The target was an antitoxin Xre/MbcA/ParS toxin-binding domain-containing protein from Castellaniella, and the sequence used may be a single domain of it. The site comprised the N-terminal segment, the faces of several helices and the loops beside them, with both acidic and hydrophobic side chains on offer.

Target sequence: MNEYMALESVDIIDVVRMGVPALAIDDLARGMGVPSARLITWMGWPVAAIERKIRARSALSKAAGGQVFLLIQLISQIQQMVNESGNPDGFDAAAWLGNWLTELNPALGCVSPGEYMDTAAGFSLLSDTLARMQSGAYV

Starting binder, a nanobody (VHH) of 113 residues: DVQLQASGGGSVQAGGSLRLSCVASQNFSYAAYEGWYRQVPGSQRERVALISTNNSLYAGSVEGRFTISRDNAKNSIYLQMNNLKPEDSAVYYCRADGYYSYWGQGTQVTVSS

Modelled complex:
Amino acid sequence: MNEYMALESVDIIDVVRMGVPALAIDDLARGMGVPSARLITWMGWPVAAIERKIRARSALSKAAGGQVFLLIQLISQIQQMVNESGNPDGFDAAAWLGNWLTELNPALGCVSPGEYMDTAAGFSLLSDTLARMQSGAYV
Amino acid sequence: DVQLQASGGGSVQAGGSLRLSCVASQNFSYAAYEGWYRQVPGSQRERVALISTNNSLYAGSVEGRFTISRDNAKNSIYLQMNNLKPEDSAVYYCRADGYYSYWGQGTQVTVSS
Repeated sequence: MNEYMALESVDIIDVVRMGVPALAIDDLARGMGVPSARLITWMGWPVAAIERKIRARSALSKAAGGQVFLLIQLISQIQQMVNESGNPDGFDAAAWLGNWLTELNPALGCVSPGEYMDTAAGFSLLSDTLARMQSGAYV
Repeated sequence: DVQLQASGGGSVQAGGSLRLSCVASQNFSYAAYEGWYRQVPGSQRERVALISTNNSLYAGSVEGRFTISRDNAKNSIYLQMNNLKPEDSAVYYCRADGYYSYWGQGTQVTVSS
């Protein structure tokens, strides 16, 4: 049984300070079913610079590492929503999120939700949007 | 998905050493971080050591005595525990994190005075 990011806030802070491997971006993109370049663009990062860090197996900046954890927490929120109100068997929260981020969303003014991942406020908007979907949406 | 197998626990007298091993069923090379945690019955599981990229971080109570390391070729992480004390007695769990968190089944360490 896999458990999405159940780390305490102190653990997240320490991991970000240690340096989140840039390879985590490739791992996330693969799990979400989106190209790495797309994910990097959504996060507001220079694609070539991040791809270089991935090849070099180096760490992200503290700011970028923190942003990676905002994305992981969004995936965890979706998994928790399904665990509480649906049938979690066979559900893939990362893959579901990857598709949801790509499609135009009428609740966001027909903008792809991925466009909001370049700021913490944008992640908060996405989290709120997902929470409202739970009250009347299918998962 | 990823399965973690922890081993190397046992009984040892105070001052002794043990080396814990944790083998993953899949490559750790794109995990964000790995670590060791421990739990005494009736208490919360506590962090012992983390490793990410080329950096390590230790609980204050074990710093200088414990060393975490990684062998990517063997898909393994290790915890070298030296100068063991009775308060180090616990079940030790390994953990690996990408976008999922994976836990090993635990291995018992018992240190007698």

All structures here were predicted, and every binding outcome was computed from them rather than measured. Residues were numbered sequentially along each chain, not by an antibody scheme.

In the starting model, binder framework residue R47 formed salt bridges with target D11 and D14, and binder Y37 hydrogen-bonded to target D11. CDR1 lay against target L7, V15, D27 and F69, while CDR2 gathered around target M18. CDR3 followed the target's N-terminal segment and placed binder Y99 against target L28 and A94. Each step applied one or more substitutions to the baseline, meaning the best design so far, and was compared with it.

Step 1 made the binder substitution Y30N, and predicted affinity fell below that of the starting design. In CDR1, the tyrosine had rested against target D27. The variant could not be placed reliably on the target, so its contacts were unknown, though the much smaller asparagine may have failed to replace the ring's packing surface. The substitution was dropped.

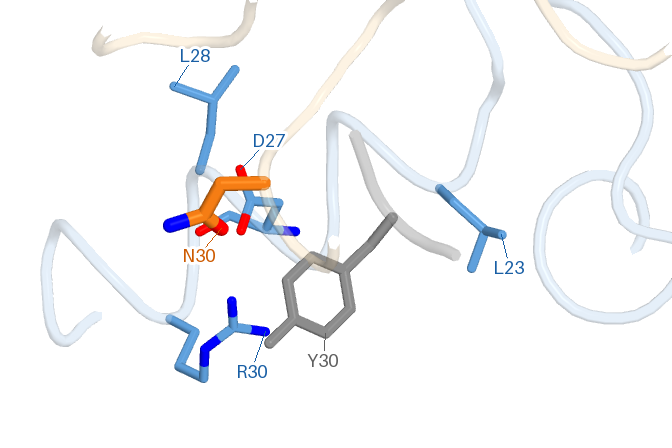
Binder Y30N near target L23, D27, L28 and R30, with the variant laid onto the earlier design's pose, the old side chain in gray, the new one in orange and target residues in blue. Here and below, any dashes link polar atoms that lie close in one sampled model; some don't hold up in repeat predictions, and the text doesn't count them.

Step 2 paired Y30N with S101D and gave a loss in computed affinity. Binder S101, in CDR3, had packed against target E3 and shared a backbone-to-backbone hydrogen bond with it. Again no trustworthy pose emerged. Since Y30N had lost ground by itself, the result said little about S101D, and the baseline stood.

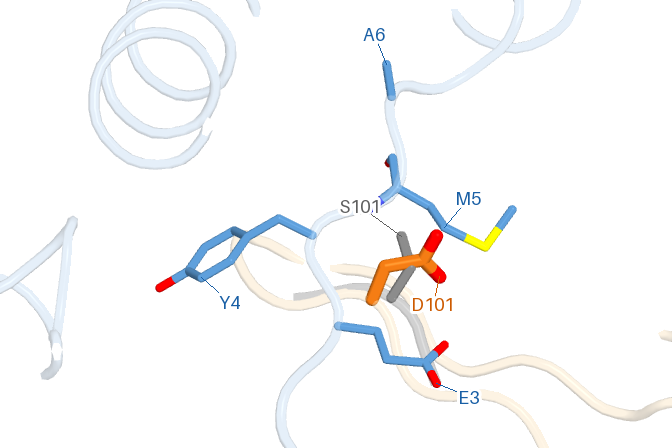
Binder S101D beside target E3, Y4, M5 and A6.

In step 3, S29I and Y100R together preserved predicted binding. Binder S29 had grazed target L23, whereas the isoleucine found no consistent partner. In CDR3, Y100 had leaned on target Y4, and the arginine only brushed target Y4 and D27. Binder Y30 and Y33 also lost their packing on target D27 and L7, respectively. These losses carried no evident net cost, but neither substitution was kept.

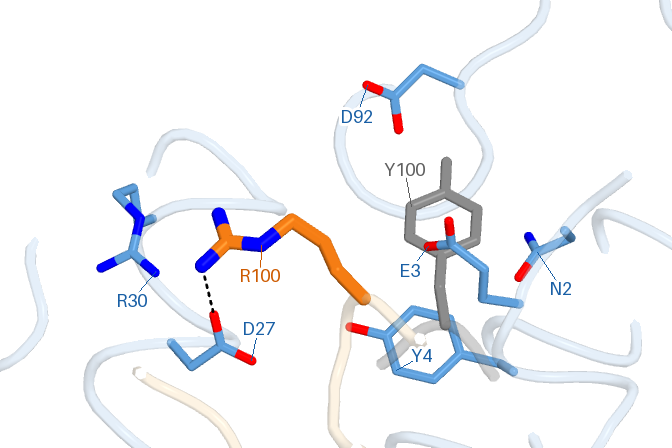
Binder Y100R with target E3, Y4, D27 and D92.

The step 4 variant, carrying A32V, S52A and L57K, was seemingly a stronger binder when modelled with the target. In CDR1, A32 had scarcely reached target P21, but valine packed against the hydrophobic target residues V20 and F69. In CDR2, A52 stayed against target M18 while giving up the serine's hydrogen bond to the backbone of target G19. Binder K57 kept the leucine's packing on target D14 and M18 and added a salt bridge to that aspartate, as lysine's long stem and charged tip allow. The new packing and the charge pair were both plausible contributors, though neither was isolated. All three substitutions entered the baseline.

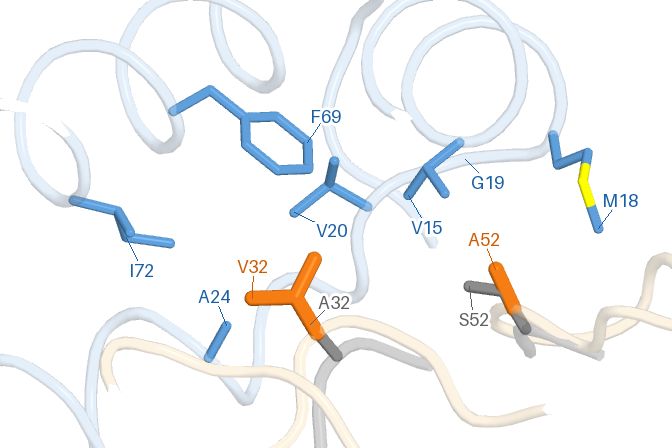
Binder A32V and S52A with target M18, G19, V20 and F69.

Step 5 was V32F, and predicted affinity dropped far below the baseline. Valine had fitted against target V20 and F69, while the phenylalanine variant had no dependable placement. The likely reading was that an aromatic ring needed more room than this hydrophobic patch offered. Valine stayed.

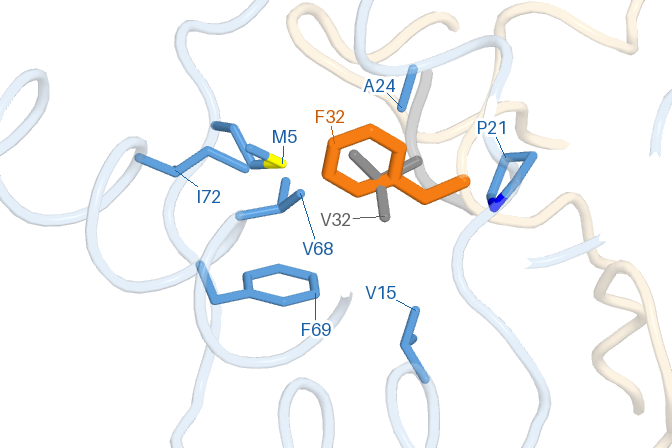
Binder V32F among target V15, P21, A24, F69 and I72.

Step 6, Y33K, brought a loss in computed affinity. This CDR1 tyrosine had covered target V15, and a charged, flexible side chain was probably a poor replacement on a nonpolar surface. The modelled complex was too uncertain to show where the lysine went, and it was not adopted.

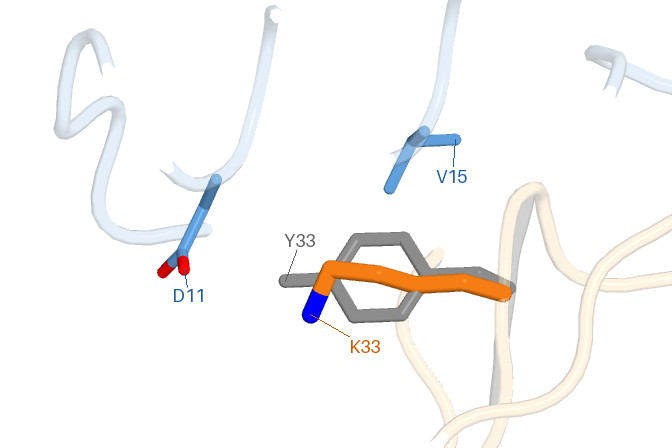
Binder Y33K near target D11 and V15.

The consequence of T53S in step 7 was stronger predicted binding. In CDR2, the threonine had hydrogen-bonded to the backbone of target G19 and packed against target S58 and A59. Serine kept only the hydrogen bond, so the contacts alone did not explain the gain. Removing the branching methyl group may have let the hydroxyl settle more comfortably against the target loop. S53 was carried forward.

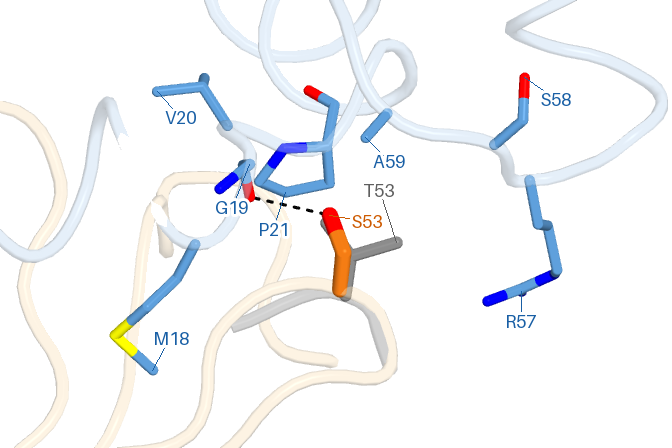
Binder T53S with target G19, S58 and A59.

Step 8 combined S29V, S53M and Y99H, and the modelled variant seemed no different as a binder. Binder position 29 lost its faint contact with target D27. M53 exchanged the serine's hydrogen bond for packing along target G19, V20, P21, S58 and A59. In CDR3, Y99 had lain against target L28, I72, I75 and A94; the smaller, more polar histidine left both isoleucines, reached target G31 and hydrogen-bonded to target D27.

Elsewhere, binder R95 gained a hydrogen bond to the backbone of target M5, while binder Y30 and L50 stopped packing on target D27 and M18, and binder S101 lost its backbone bond to target E3. Gains and losses may have cancelled, and the baseline was unchanged.

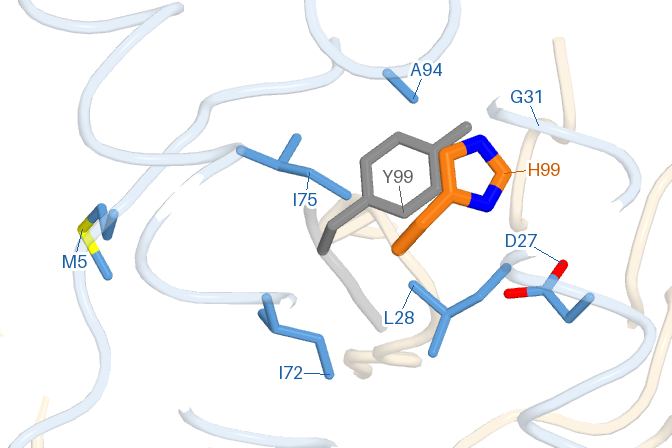
Binder Y99H among target D27, L28, G31, I72, I75 and A94.

Step 9 introduced R95L, S101A and Y102H in CDR3, and predicted affinity held at the baseline level. Binder R95 had only skimmed target L7, and the leucine packed against target A6. A101 touched target E3 and retained the backbone hydrogen bond to it, which needed no serine hydroxyl. H102 lost the tyrosine's contact with target N2. Binder D97 also gained a hydrogen bond to the backbone of target A6, while binder K57 came away from target M18. The set was not retained.

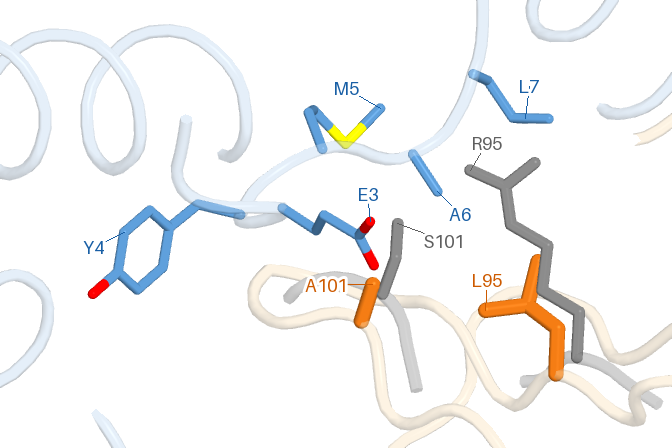
Binder S101A and R95L beside target E3, M5, A6 and L7.

Step 10, with S29V, Y30H and S53Q, showed no real change in computed affinity. Binder V29 again lacked the serine's light touch on target D27, and H30 only grazed that residue, where tyrosine had packed against both it and target G31. Q53 traded the bond to target G19 for one to the backbone of target R57, and lay against target G19, P21 and A59. Binder Y102 left target N2. Position 53 evidently had room for a long side chain, but none of these substitutions was kept.

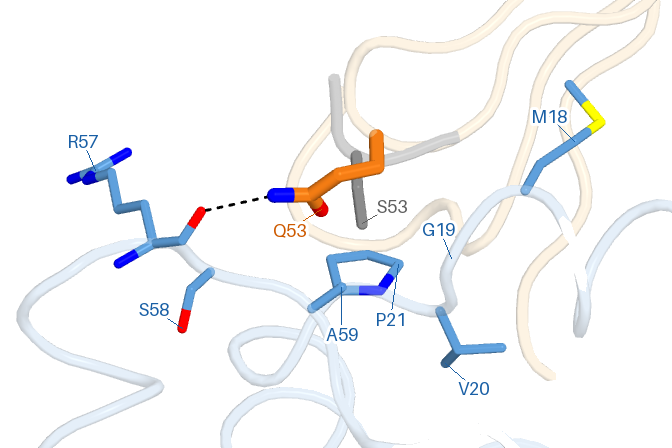
Binder S53Q with target G19, P21, R57 and A59.

In step 11, I51F left predicted binding about where it was. Both side chains at this CDR2 position made only marginal contact with target M18, suggesting that the added bulk lay mostly outside the interface. Binder S53 picked up packing on target G19 without apparent benefit, and isoleucine remained.

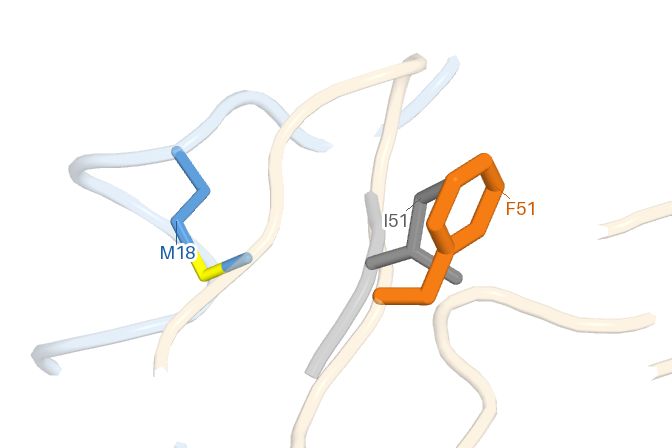
Binder I51F near target M18.

The G98T variant of step 12 appeared to bind more strongly in the model. In CDR3, glycine had lightly touched target M5 and I72, and threonine added only an equally light contact with target D27. Such small differences did not account for the gain. One possibility was that replacing a flexible glycine steadied the loop next to binder Y99. T98 joined the baseline.

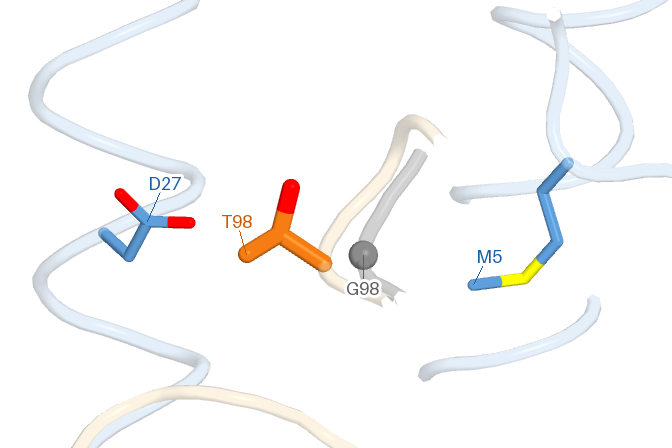
Binder G98T with target M5 and D27.

Step 13 was S56T, which retained the baseline's predicted affinity. Serine and threonine alike sat at the fringe of the CDR2 contact, just reaching target M18, so the extra methyl group seemed to have little to do. Binder Y99 gained packing on target G31, but the substitution was set aside.

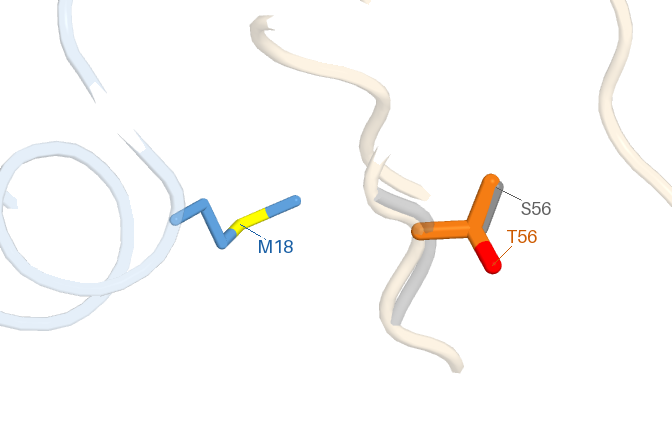
Binder S56T near target M18.

Step 14 joined I51V with K57Y and produced a loss in computed affinity. Binder position 51 gave up its slight contact with target M18. Y57 still packed against that methionine but lost both the packing and the salt bridge that lysine had made with target D14. The missing charge pair was the likelier cause, although I51V was not tested alone. Both substitutions were discarded.

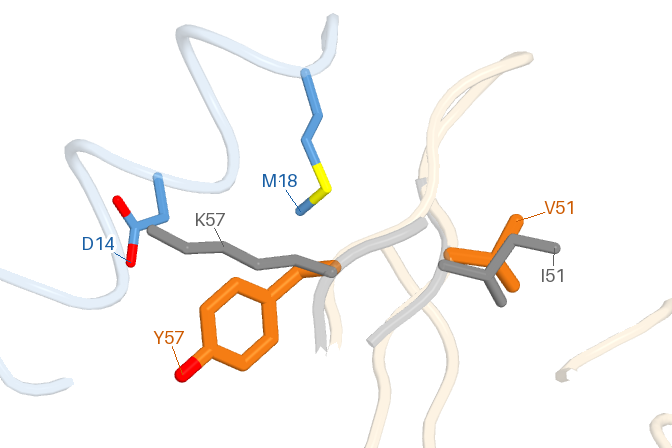
Binder K57Y and I51V with target D14 and M18.

In step 15, D97V strengthened predicted binding. The CDR3 aspartate had lain against target M5, and valine packed against target L7 instead. Binder Y33 regained contact with target F69, while binder Y37 formed a hydrogen bond and binder R95 a salt bridge, both with target D11. Valine plausibly suited the leucine surface, and removing a negative charge may have freed R95 to pair with the target. V97 was carried forward.

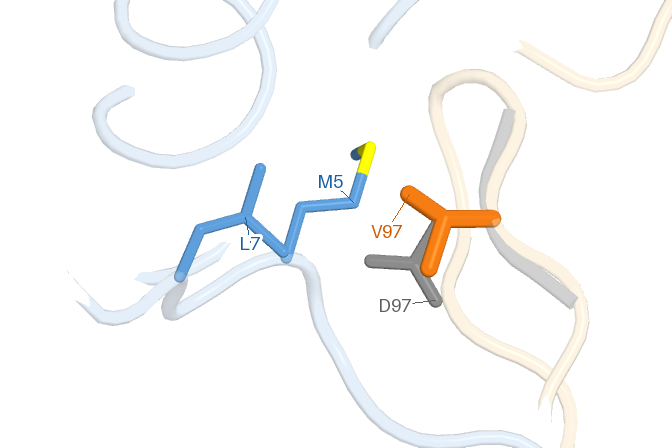
Binder D97V beside target M5 and L7.

Modelled in complex with the target, the V32I variant of step 16 seemed to bind much as the baseline did. Isoleucine kept the valine's contacts with target V20 and F69 and added target A24. Taken with step 5, this suggested room for one more carbon but not for a phenyl ring. Valine was retained.

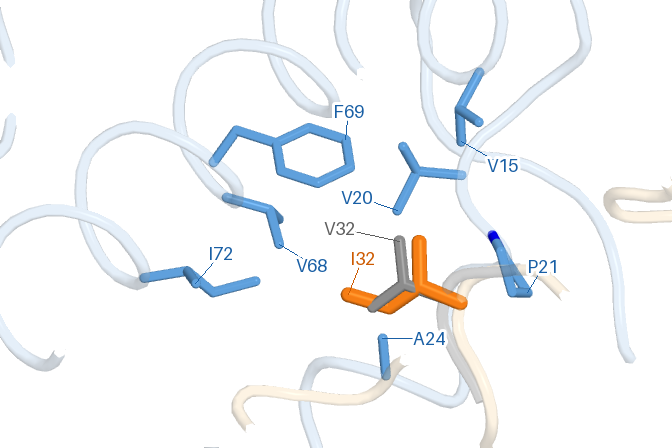
Binder V32I among target V20, A24 and F69.

Step 17 combined Y100R and S101D, and predicted affinity improved over the baseline. Binder Y100 had only brushed target E3 and D92, and the arginine was similarly loose near target N2, M5 and D92. D101 packed against target M5 in place of the serine's backbone bond to target E3. Binder K57 and Y102 lost their packing on target M18 and N2, respectively.

These contacts offered no clear explanation, though arginine may have suited the acidic surroundings. Each substitution had appeared earlier without a gain, alongside a different partner and on a different baseline, so the benefit may have depended on context. Both were adopted.

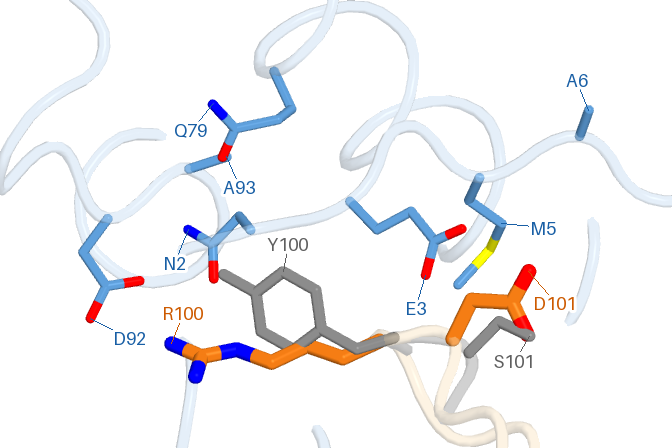
Binder Y100R and S101D with target N2, E3, M5 and D92.

Step 18 applied Y33K to the updated baseline and gave a large loss in computed affinity. The tyrosine had packed against target V15 and F69; lysine kept the first, lost the second and formed a salt bridge with target D11. Binder V32, L50 and V97 lost their respective contacts with target V20, D11 and L7, while binder L50, V97 and Y99 gained ones with target M18, M5 and I72. The new salt bridge apparently could not make up for the disturbed hydrophobic packing, and tyrosine stayed.

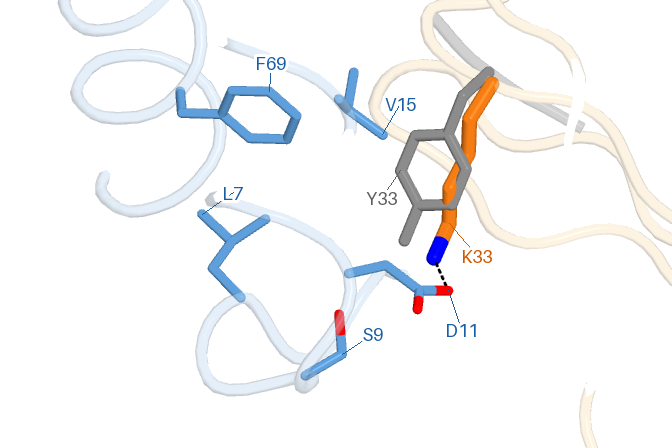
Binder Y33K with target L7, D11, V15 and F69.

The best design overall came from step 17 and was predicted to bind far better than the starting nanobody. It carried A32V, S52A, T53S, L57K, D97V, G98T, Y100R and S101D, and its interface was modelled with confidence.

Final sequence: DVQLQASGGGSVQAGGSLRLSCVASQNFSYAVYEGWYRQVPGSQRERVALIASNNSKYAGSVEGRFTISRDNAKNSIYLQMNNLKPEDSAVYYCRAVTYRDYWGQGTQVTVSS

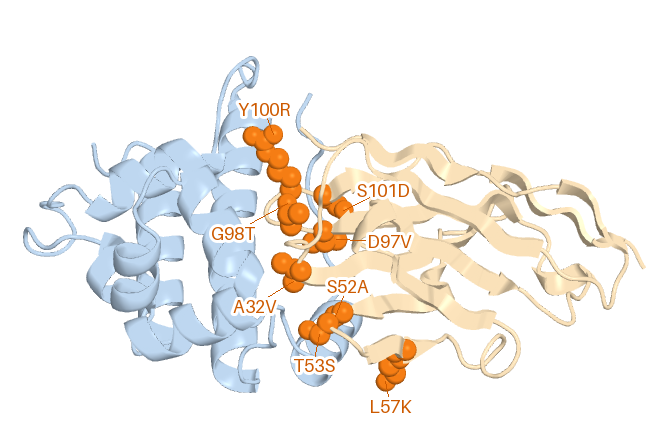
The whole final complex, with the target in pale blue, the binder in pale orange and the side chains that differ from the start as orange spheres.

Overall, the predictions favored a binder that covered the target's hydrophobic surface with well-sized side chains. That meant valine or isoleucine at binder position 32 against target V20 and F69, tyrosine at 33 against target V15 and F69, and valine at 97 against target L7. Binder Y30 and Y99 extended the packing around target D27 and L28. The acidic target pair D11 and D14 was best met by positive charge from binder R47, K57 and R95, with a hydrogen bond from binder Y37. Around target M18 and G19, binder A52 supplied packing while S53 and N55 bonded to the target backbone. In CDR3, the models preferred threonine to glycine at 98 and favored R100 with D101 as a pair.

The predictions argued against phenylalanine at binder position 32, lysine at 33, asparagine at 30 and aspartate at 97, and probably against giving up the positive charge at 57. Threonine at 53 fared worse than serine, and the substitutions tried at the peripheral positions 29, 51 and 56 brought no computed advantage.